The target is the immunity protein Imm1 from Myxococcota, possibly a single domain of it: MSAISIHGDSWRGIQNDEWQIHMPSWDDVDNAIRRLDAKRYTILTIQGPEEQHLAIGGGAGRYVVYATFDNYQFWNLLGDSADGGMVLLNAGGQEGDYPTVQVVGLQQARSAARSFFVDLKLEPSLQWEKQ

The starting binder is a nanobody: EVQLVESGGGVVQPGGSLRLSCAASGSPFFFLYRAWYRQAPGKQRELVALISIFGSQYSADSVKGRFTISRVNAKDTVYLQMNSLRPEDTALYYCYMKRGIRGEKYEYWGQGTLVTVSS

Folding the sequences together gives this model.
Amino acid sequence: MSAISIHGDSWRGIQNDEWQIHMPSWDDVDNAIRRLDAKRYTILTIQGPEEQHLAIGGGAGRYVVYATFDNYQFWNLLGDSADGGMVLLNAGGQEGDYPTVQVVGLQQARSAARSFFVDLKLEPSLQWEKQ
Amino acid sequence: EVQLVESGGGVVQPGGSLRLSCAASGSPFFFLYRAWYRQAPGKQRELVALISIFGSQYSADSVKGRFTISRVNAKDTVYLQMNSLRPEDTALYYCYMKRGIRGEKYEYWGQGTLVTVSS
């Protein structure tokens, strides 16, 4: 029997009060994605039964997403923009510069998470790039 | 337990290049980022360069354009390519990993590798 869990952060200053939900429903996952605000809640990870996981960083309308199935190859979700610029995002409690092409909206992040949650695979209607 | 092992330090002339390596062993995990820090004699430890699990890279202003961090996931190794070295780059260089939100320990440090830039 496969176990899936989700894990996230919750920042108060320099203190991170990590949280998790074992065997979440999709509503649990979706609520956690919607709660991301790039300040207090900055990363959500969906952990599969083995090495597979998908992570969503950022929040408040701007997200970066990766997935891995073997913890060696990582796939970045690509958004719709082809701009060459950079966006500063807080993901996992760490600010970083991200290529604009890797920044996606809420619906893209939710769609990527849904396919990983249900089928443990990359959402085929989205564009992914190997890191 | 995770262990980080640096290599590649040494003595080099101003304007020269070095490549530092940091291999992670123990248990390959999900991590938030890998980084290089340095500490010169009498100074505070400072962030030099960082690469996140999402692929984002950062370099300190003092090394921007000269130092590049890179990562080879299959080997659990990050590199710091240091070009156009200056005497003020002389320091003990540490590799660093911030782990993901699972587990008991968030941060790992290497023992450091010395870089000396002198004529």
């Amino acid at each position: 029997m496969s176990a899936i869990s989700i894990h996230g952060d919750s920042w108060r200053g320099i203190q991170n009060d990590e949280w998790q939900i074992h065997m979440p429903s999709w509503d649990d996952v979706d609520n956690a994605i919607r709660r991301l605000d790039a300040k207090r809640y900055t990363i959500l990870t969906i952990q599969g039964p083995e090495e597979q996981h998908l992570a969503i960083g950022g929040g408040a309308g701007r997200y970066v997403v990766y997935a891995t199935f073997d913890n060696y190859q990582f796939w970045n979700l690509l958004g719709d923009s082809a701009d060459g610029g950079m966006v500063l995002l807080n993901a996992g409690g760490q600010e970083g510069d991200y290529p604009t092409v890797q920044v996606v909206g809420l619906q893209q992040a939710r769609s990527a998470a849904r396919s990983f949650f249900v089928d443990l695979k990359l959402e085929p209607s989205l564009q992914w790039e190997k890191q | 337990e995770v262990q980080l092992v640096e290599s590649g330090g040494g003595v080099v002339q101003p304007g020269g290049s070095l490549r530092l390596s940091c291999a992670a062993s123990g248990s390959p995990f999900f991590f938030l980022y890998r980084a290089w820090y340095r500490q010169a004699p009498g100074k505070q430890r400072e962030l030099v360069a960082l690469i996140s699990i999402f692929g984002s890279q950062y370099s300190a202003d003092s090394v921007k354009g000269r130092f590049t961090i890179s990562r080879v996931n299959a080997k659990d190794t990050v590199y710091l390519q240091m070009n156009s070295l200056r005497p003020e780059d002389t320091a003990l260089y540490y590799c660093y990993m911030k782990r993901g939100i699972r587990g008991e320990k968030y941060e790992y440090w290497g023992q450091g590798t010395l870089v000396t830039v002198s004529s």

The site is mostly strands and adjoining loops. Binder F54, in CDR2, sits in a largely hydrophobic patch that includes target I43, A55, V64, Y66, A91 and Y98, while CDR1 reaches target H53 and Q94, and CDR3 reaches target E18. Numbering is sequential along each chain, with no antibody scheme. Every structure and change in binding here is computed, not measured.

Round 1 changes S to G at position 56 and R to Y at 102. Binder S56 hydrogen-bonds to the target's D97 backbone and touches its Y98; binder R102 grazes target H7. The prediction classes this as strongly affinity-enhancing, and it becomes the parent. The new tyrosine rests against H7, and although the glycine makes little contact, binder Q57 gains a backbone-to-backbone hydrogen bond with D97. Glycine may let the chains pair more closely, but either substitution could be responsible.

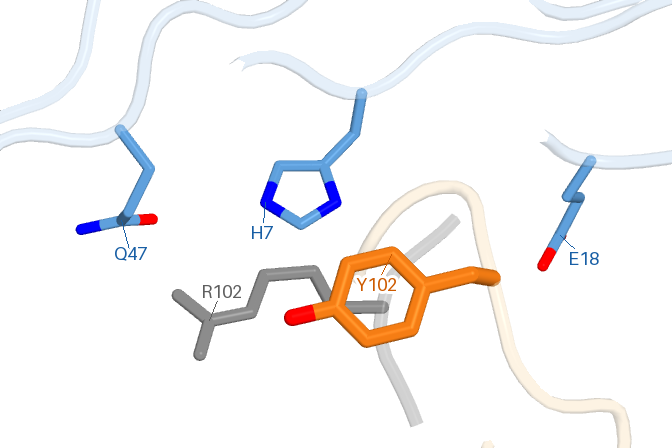
R to Y at position 102 near target H7, E18 and Q47, with the old side chain gray, the new one orange and target residues blue. In every panel, a dashed line is a polar contact in that particular model; some don't hold up in repeat predictions, and the text doesn't count them.

Round 2 makes I to P at position 53 and F to L at 54. The isoleucine lies against target Y66 and F74, and the phenylalanine occupies the hydrophobic patch. Together they lower predicted affinity, so the parent stays. The pose shifts, the proline only skims Y66, and backbone hydrogen bonds to target Q131 and N76 disappear. Leucine probably fills the patch less completely.

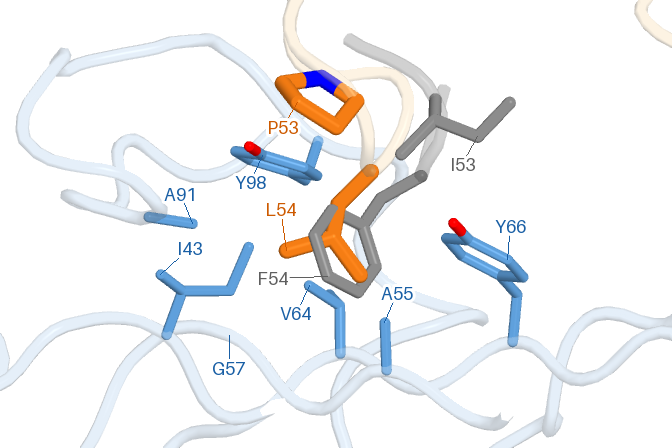
F to L at position 54 and I to P at 53, with target I43, V64, Y66 and Y98.

Round 3 tries F to T at position 54 and Y to Q at 102, removing the rings that meet the target's hydrophobic patch and H7. Modelled affinity appears far lower than the parent's. No reliable pose emerges, so I can only infer that smaller polar groups replace those rings poorly.

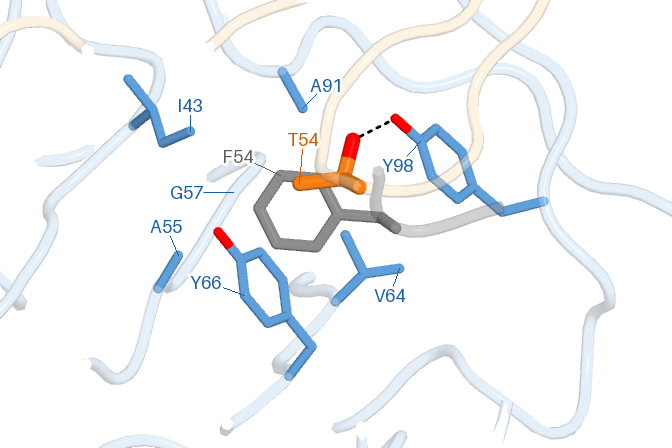
F to T at position 54, with target I43, V64, Y66 and Y98.

Round 4 combines S to T at position 52, I to P at 53 and Q to T at 57. The old residues hydrogen-bond to target Y98, Q131 and D97, respectively, the latter two through the binder backbone. Predicted affinity comes out ahead, making this the parent. All those bonds persist, and the proline contacts target Y66. The contacts don't explain the gain, though these more restricted residues may steady CDR2. Proline's tolerance here points to leucine as the likelier problem in round 2.

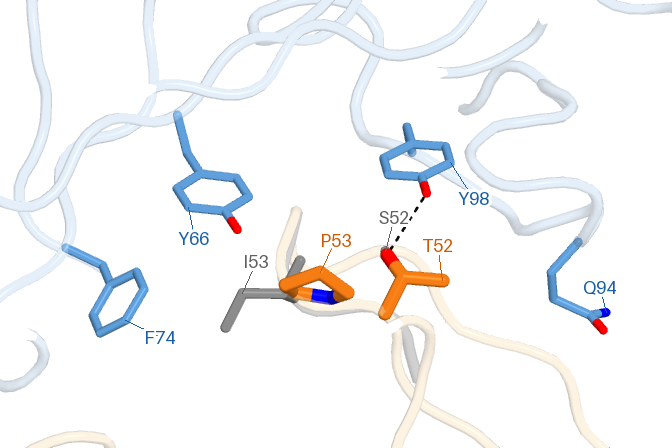
I to P at position 53 and S to T at 52, with target Y66, F74, Q94 and Y98.

Round 5 brings F to L at position 29, F to N at 30 and L to D at 50. In that order, the old side chains brush target N71, cover target I43 and T45, and meet target Q94. The combination is predicted to be strongly affinity-reducing and is dropped. The asparagine lies by N71, the aspartate hardly reaches Q94, and binder I101 leaves target H7 and E18. A partly buried charge at 50 may contribute.

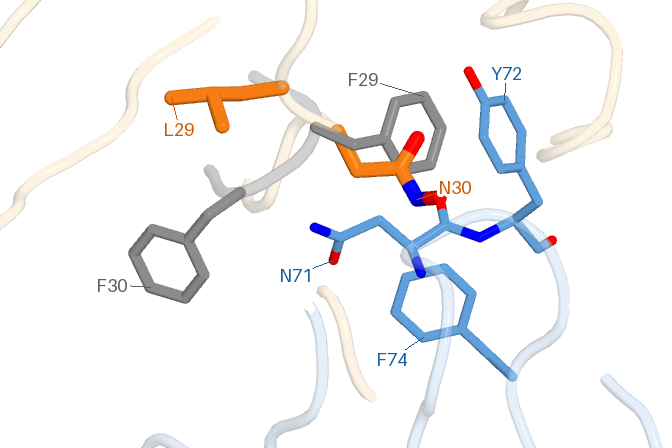
F to N at position 30 and F to L at 29 near target N71, Y72 and F74, with the old binder laid onto the new pose.

Round 6 pairs F to L at position 29, at the edge of target N71, with F to D at 54, in the hydrophobic patch. This lowers computed affinity, and the parent stands. The binder adopts a different pose, with no lasting contact from the aspartate, presumably because burying a carboxylate there is costly.

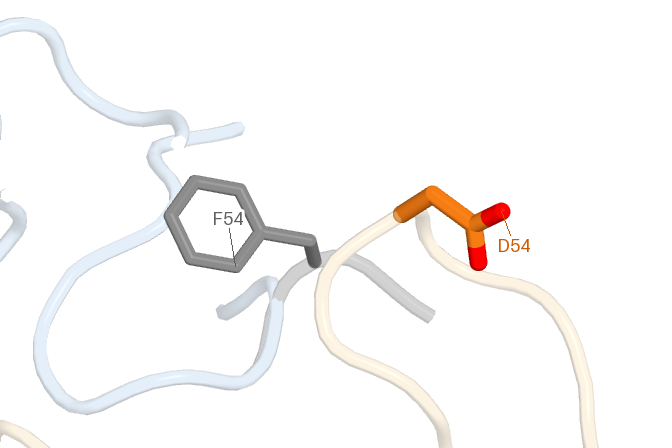
F to D at position 54, with the old binder laid onto the new pose and no target residue close enough to draw.

Round 7 makes G to W at position 56 and Y to L at 102. The glycine skims target D97 and Y98, and the tyrosine lies against target H7 and T45. Predicted affinity seems much lower, so neither is kept. Tryptophan spreads over target Q94, G96, D97 and Y98, but binder T57 loses its backbone bond to D97, and the leucine sits by target E18, W19 and Q20. The added surface apparently cannot make up for the disturbed pairing and missing tyrosine.

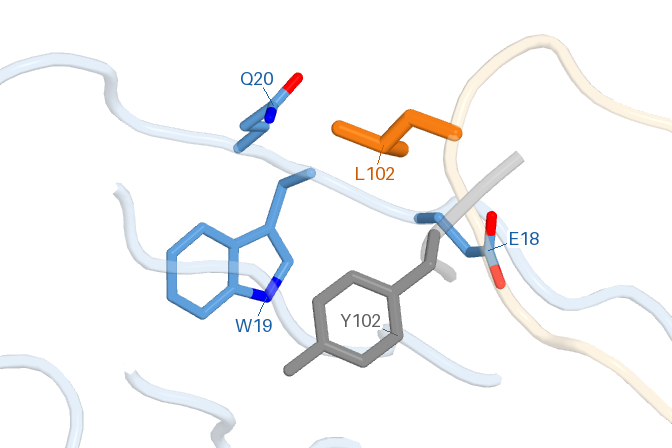
Y to L at position 102 near target E18, W19 and Q20, with the old binder laid onto the new pose.

Round 8 changes G to S at position 56, beside target D97, and I to R at 101, where isoleucine contacts target H7 and E18. Modelled affinity comes out far behind, leaving the parent in place. There is no trustworthy pose to interpret. The starting design had this serine and did find a pose, which casts some suspicion on arginine.

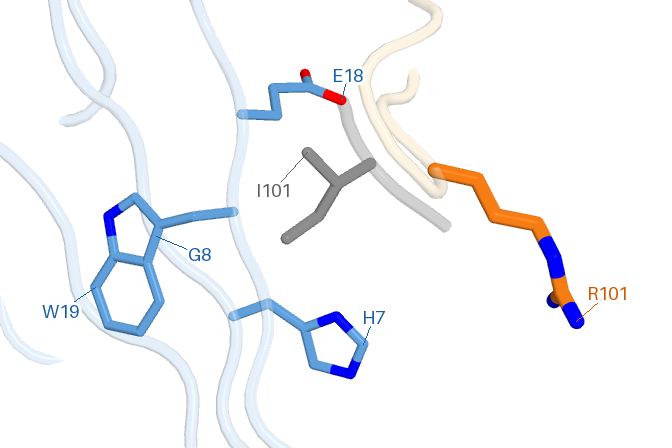
I to R at position 101 near target H7, G8, E18 and W19, with the variant laid onto the parent's pose.

Round 9 alters CDR1 with F to W at position 30, L to P at 32 and Y to R at 33. The old residues meet target I43 and T45, G92, and Q94, respectively. The calculation rates this strongly affinity-reducing, and it is discarded. Tryptophan reaches target Q47 instead, proline makes no steady contact, and arginine only grazes G92 and Q94. Proline may distort the loop, but nothing isolates it.

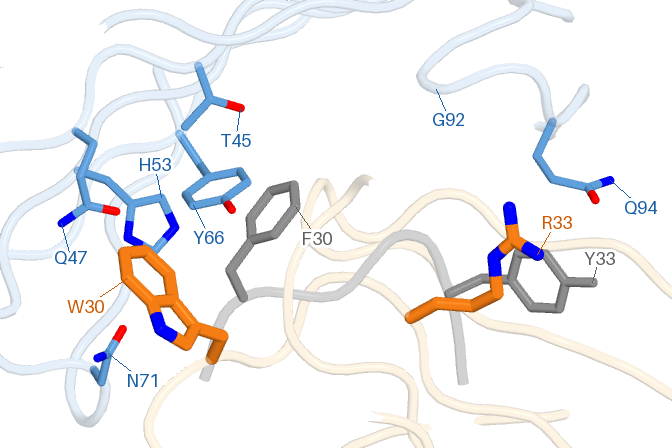
F to W at position 30 and Y to R at 33, with target T45, Q47, G92 and Q94.

Round 10 tests G to N at position 56 and T to I at 57, the stretch whose backbone pairs with target D97. These substitutions sharply lower predicted affinity and are not retained. The pose is too uncertain to read, though a side chain at 56 may hinder that pairing.

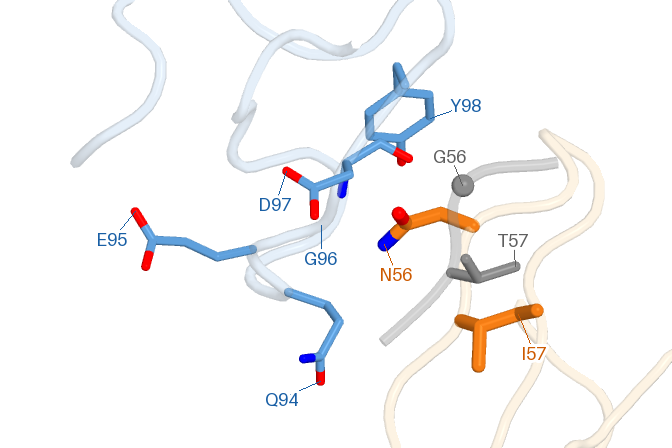
G to N at position 56 and T to I at 57, with target G96, D97 and Y98.

Round 11 changes the same stretch along target D97, with G to S at position 56 and T to K at 57. Computed affinity looks far lower, and the parent holds. Serine regains its hydrogen bond to the D97 backbone, but the pairing from 57 goes, as does binder T52's bond to target Y98. Lysine hardly touches D97 despite the opposite charge, suggesting that backbone geometry matters more here.

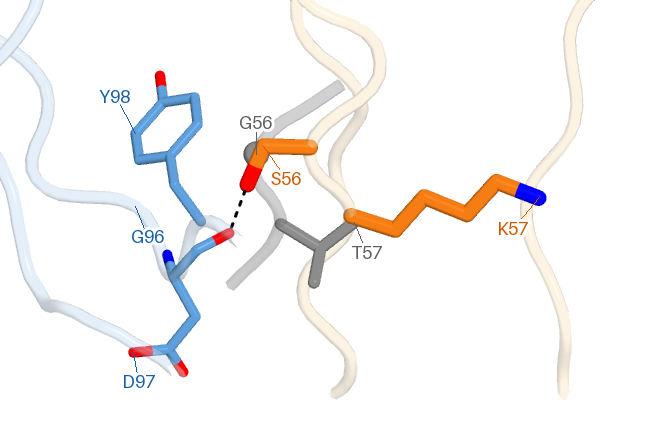
G to S at position 56 and T to K at 57, with target G96, D97 and Y98.

Round 12 makes Y to A at position 33 and T to V at 52. The tyrosine leans on target Q94, and the threonine hydrogen-bonds to target Y98. Predicted affinity comes out well behind, so the parent is unchanged. Alanine loses contact, while valine touches Q94 and Y98 but cannot supply the bond. The missing hydroxyl is a plausible cause, as is the space left by tyrosine.

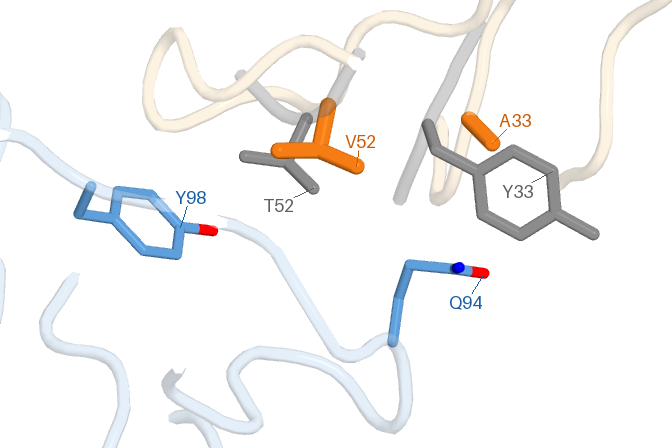
T to V at position 52 and Y to A at 33, with target Q94 and Y98.

Round 13 introduces F to E at position 29 and F to P at 30, replacing rings that brush target N71 and cover target I43 and T45. The pair is predicted to be affinity-enhancing and becomes the parent. The pose shifts: proline settles against target N71 and F74, and the glutamate makes no steady contact. Binder L32, Y58 and I101 gain target F74, E95 and I43, respectively, while binder Y33 leaves target Q94. The benefit may come from this reseating, and neither phenylalanine appears essential.

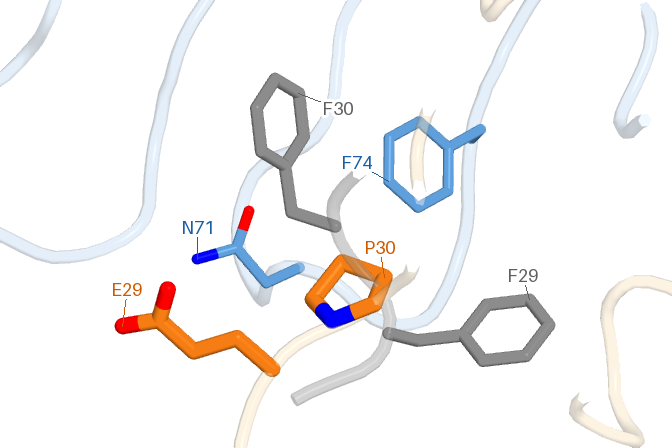
F to P at position 30 and F to E at 29 near target N71 and F74, with the old binder laid onto the new pose.

Round 14 tries P to D at position 53 and E to L at 104. The proline touches target Y66 and bonds through its backbone to target Q131; the glutamate has no stable partner. The substitutions greatly lower modelled affinity and are set aside. Aspartate keeps proline's contacts and leucine finds none, but binder P30 and L32 lose target F74. Proline may have helped hold the loops in place.

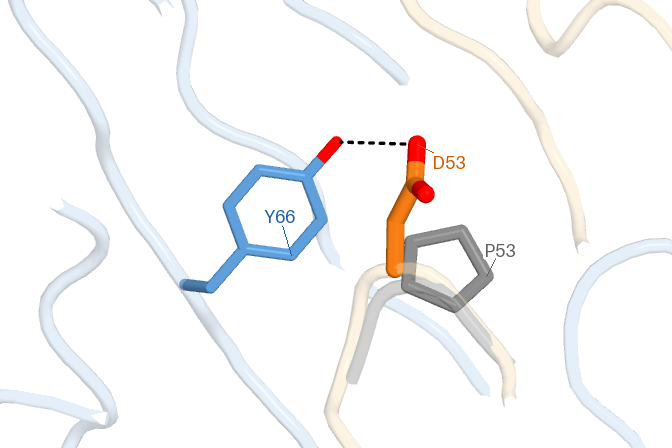
P to D at position 53, beside target Y66.

Round 15 combines P to K at position 53, F to L at 54 and G to Y at 103. The old residues meet target Y66, fill the hydrophobic patch and make a backbone bond to target E18, respectively. Predicted affinity appears far lower, so the parent remains. In a shifted pose, lysine only grazes target I43, leucine covers less of the patch, and tyrosine has no steady contact. Several anchors seem to fail together.

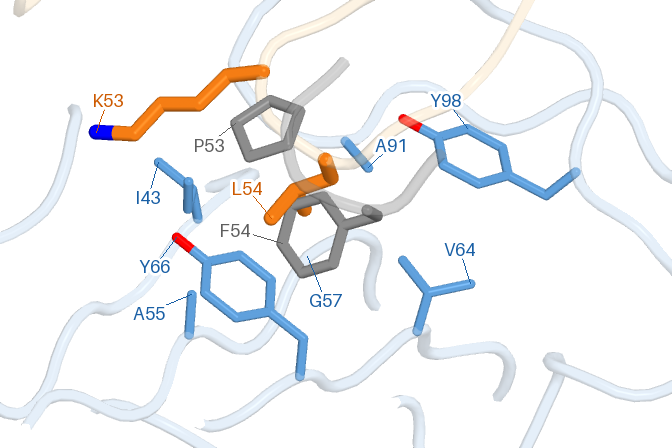
F to L at position 54 and P to K at 53, with target I43, V64, Y66 and Y98.

The best design is the round 13 variant, which also carries the substitutions of rounds 1 and 4. It has a confidently modelled interface and is predicted to bind far better than the start: EVQLVESGGGVVQPGGSLRLSCAASGSPEPFLYRAWYRQAPGKQRELVALITPFGGTYSADSVKGRFTISRVNAKDTVYLQMNSLRPEDTALYYCYMKRGIYGEKYEYWGQGTLVTVSS

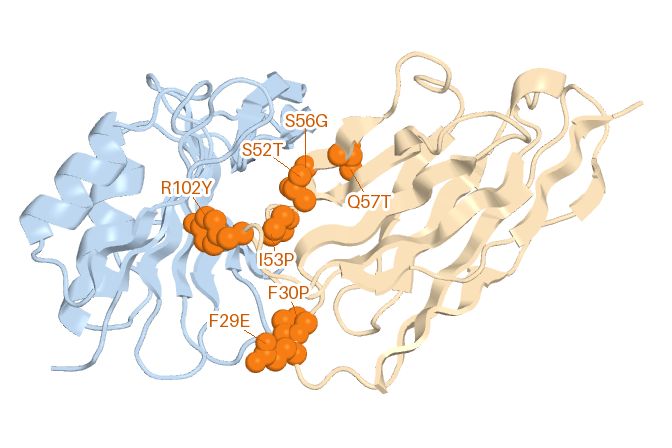
The whole final complex, with the target pale blue, the binder pale orange and side chains that differ from the start as orange spheres.

For this target, the predictions favor an aromatic anchor at binder position 54, with phenylalanine filling the patch around target I43, V64, Y66 and Y98. Around it, they favor a small hydroxyl at 52 for target Y98, proline at 53 against target Y66, and glycine at 56 with threonine at 57, whose backbone pairs with target D97. Binder P30 and L32 cover target F74. In CDR3, binder I101 meets target I43, Y102 lies along target H7 and hydrogen-bonds to T45, and G103 bonds through its backbone to target E18.

The predictions disfavor smaller or polar residues at 54, added side chains at 56, charges at 50, 53, 57 or 101, and loss of the hydroxyl at 52 or the ring at 102. Every round changed several residues at once, so each of these preferences remains an inference.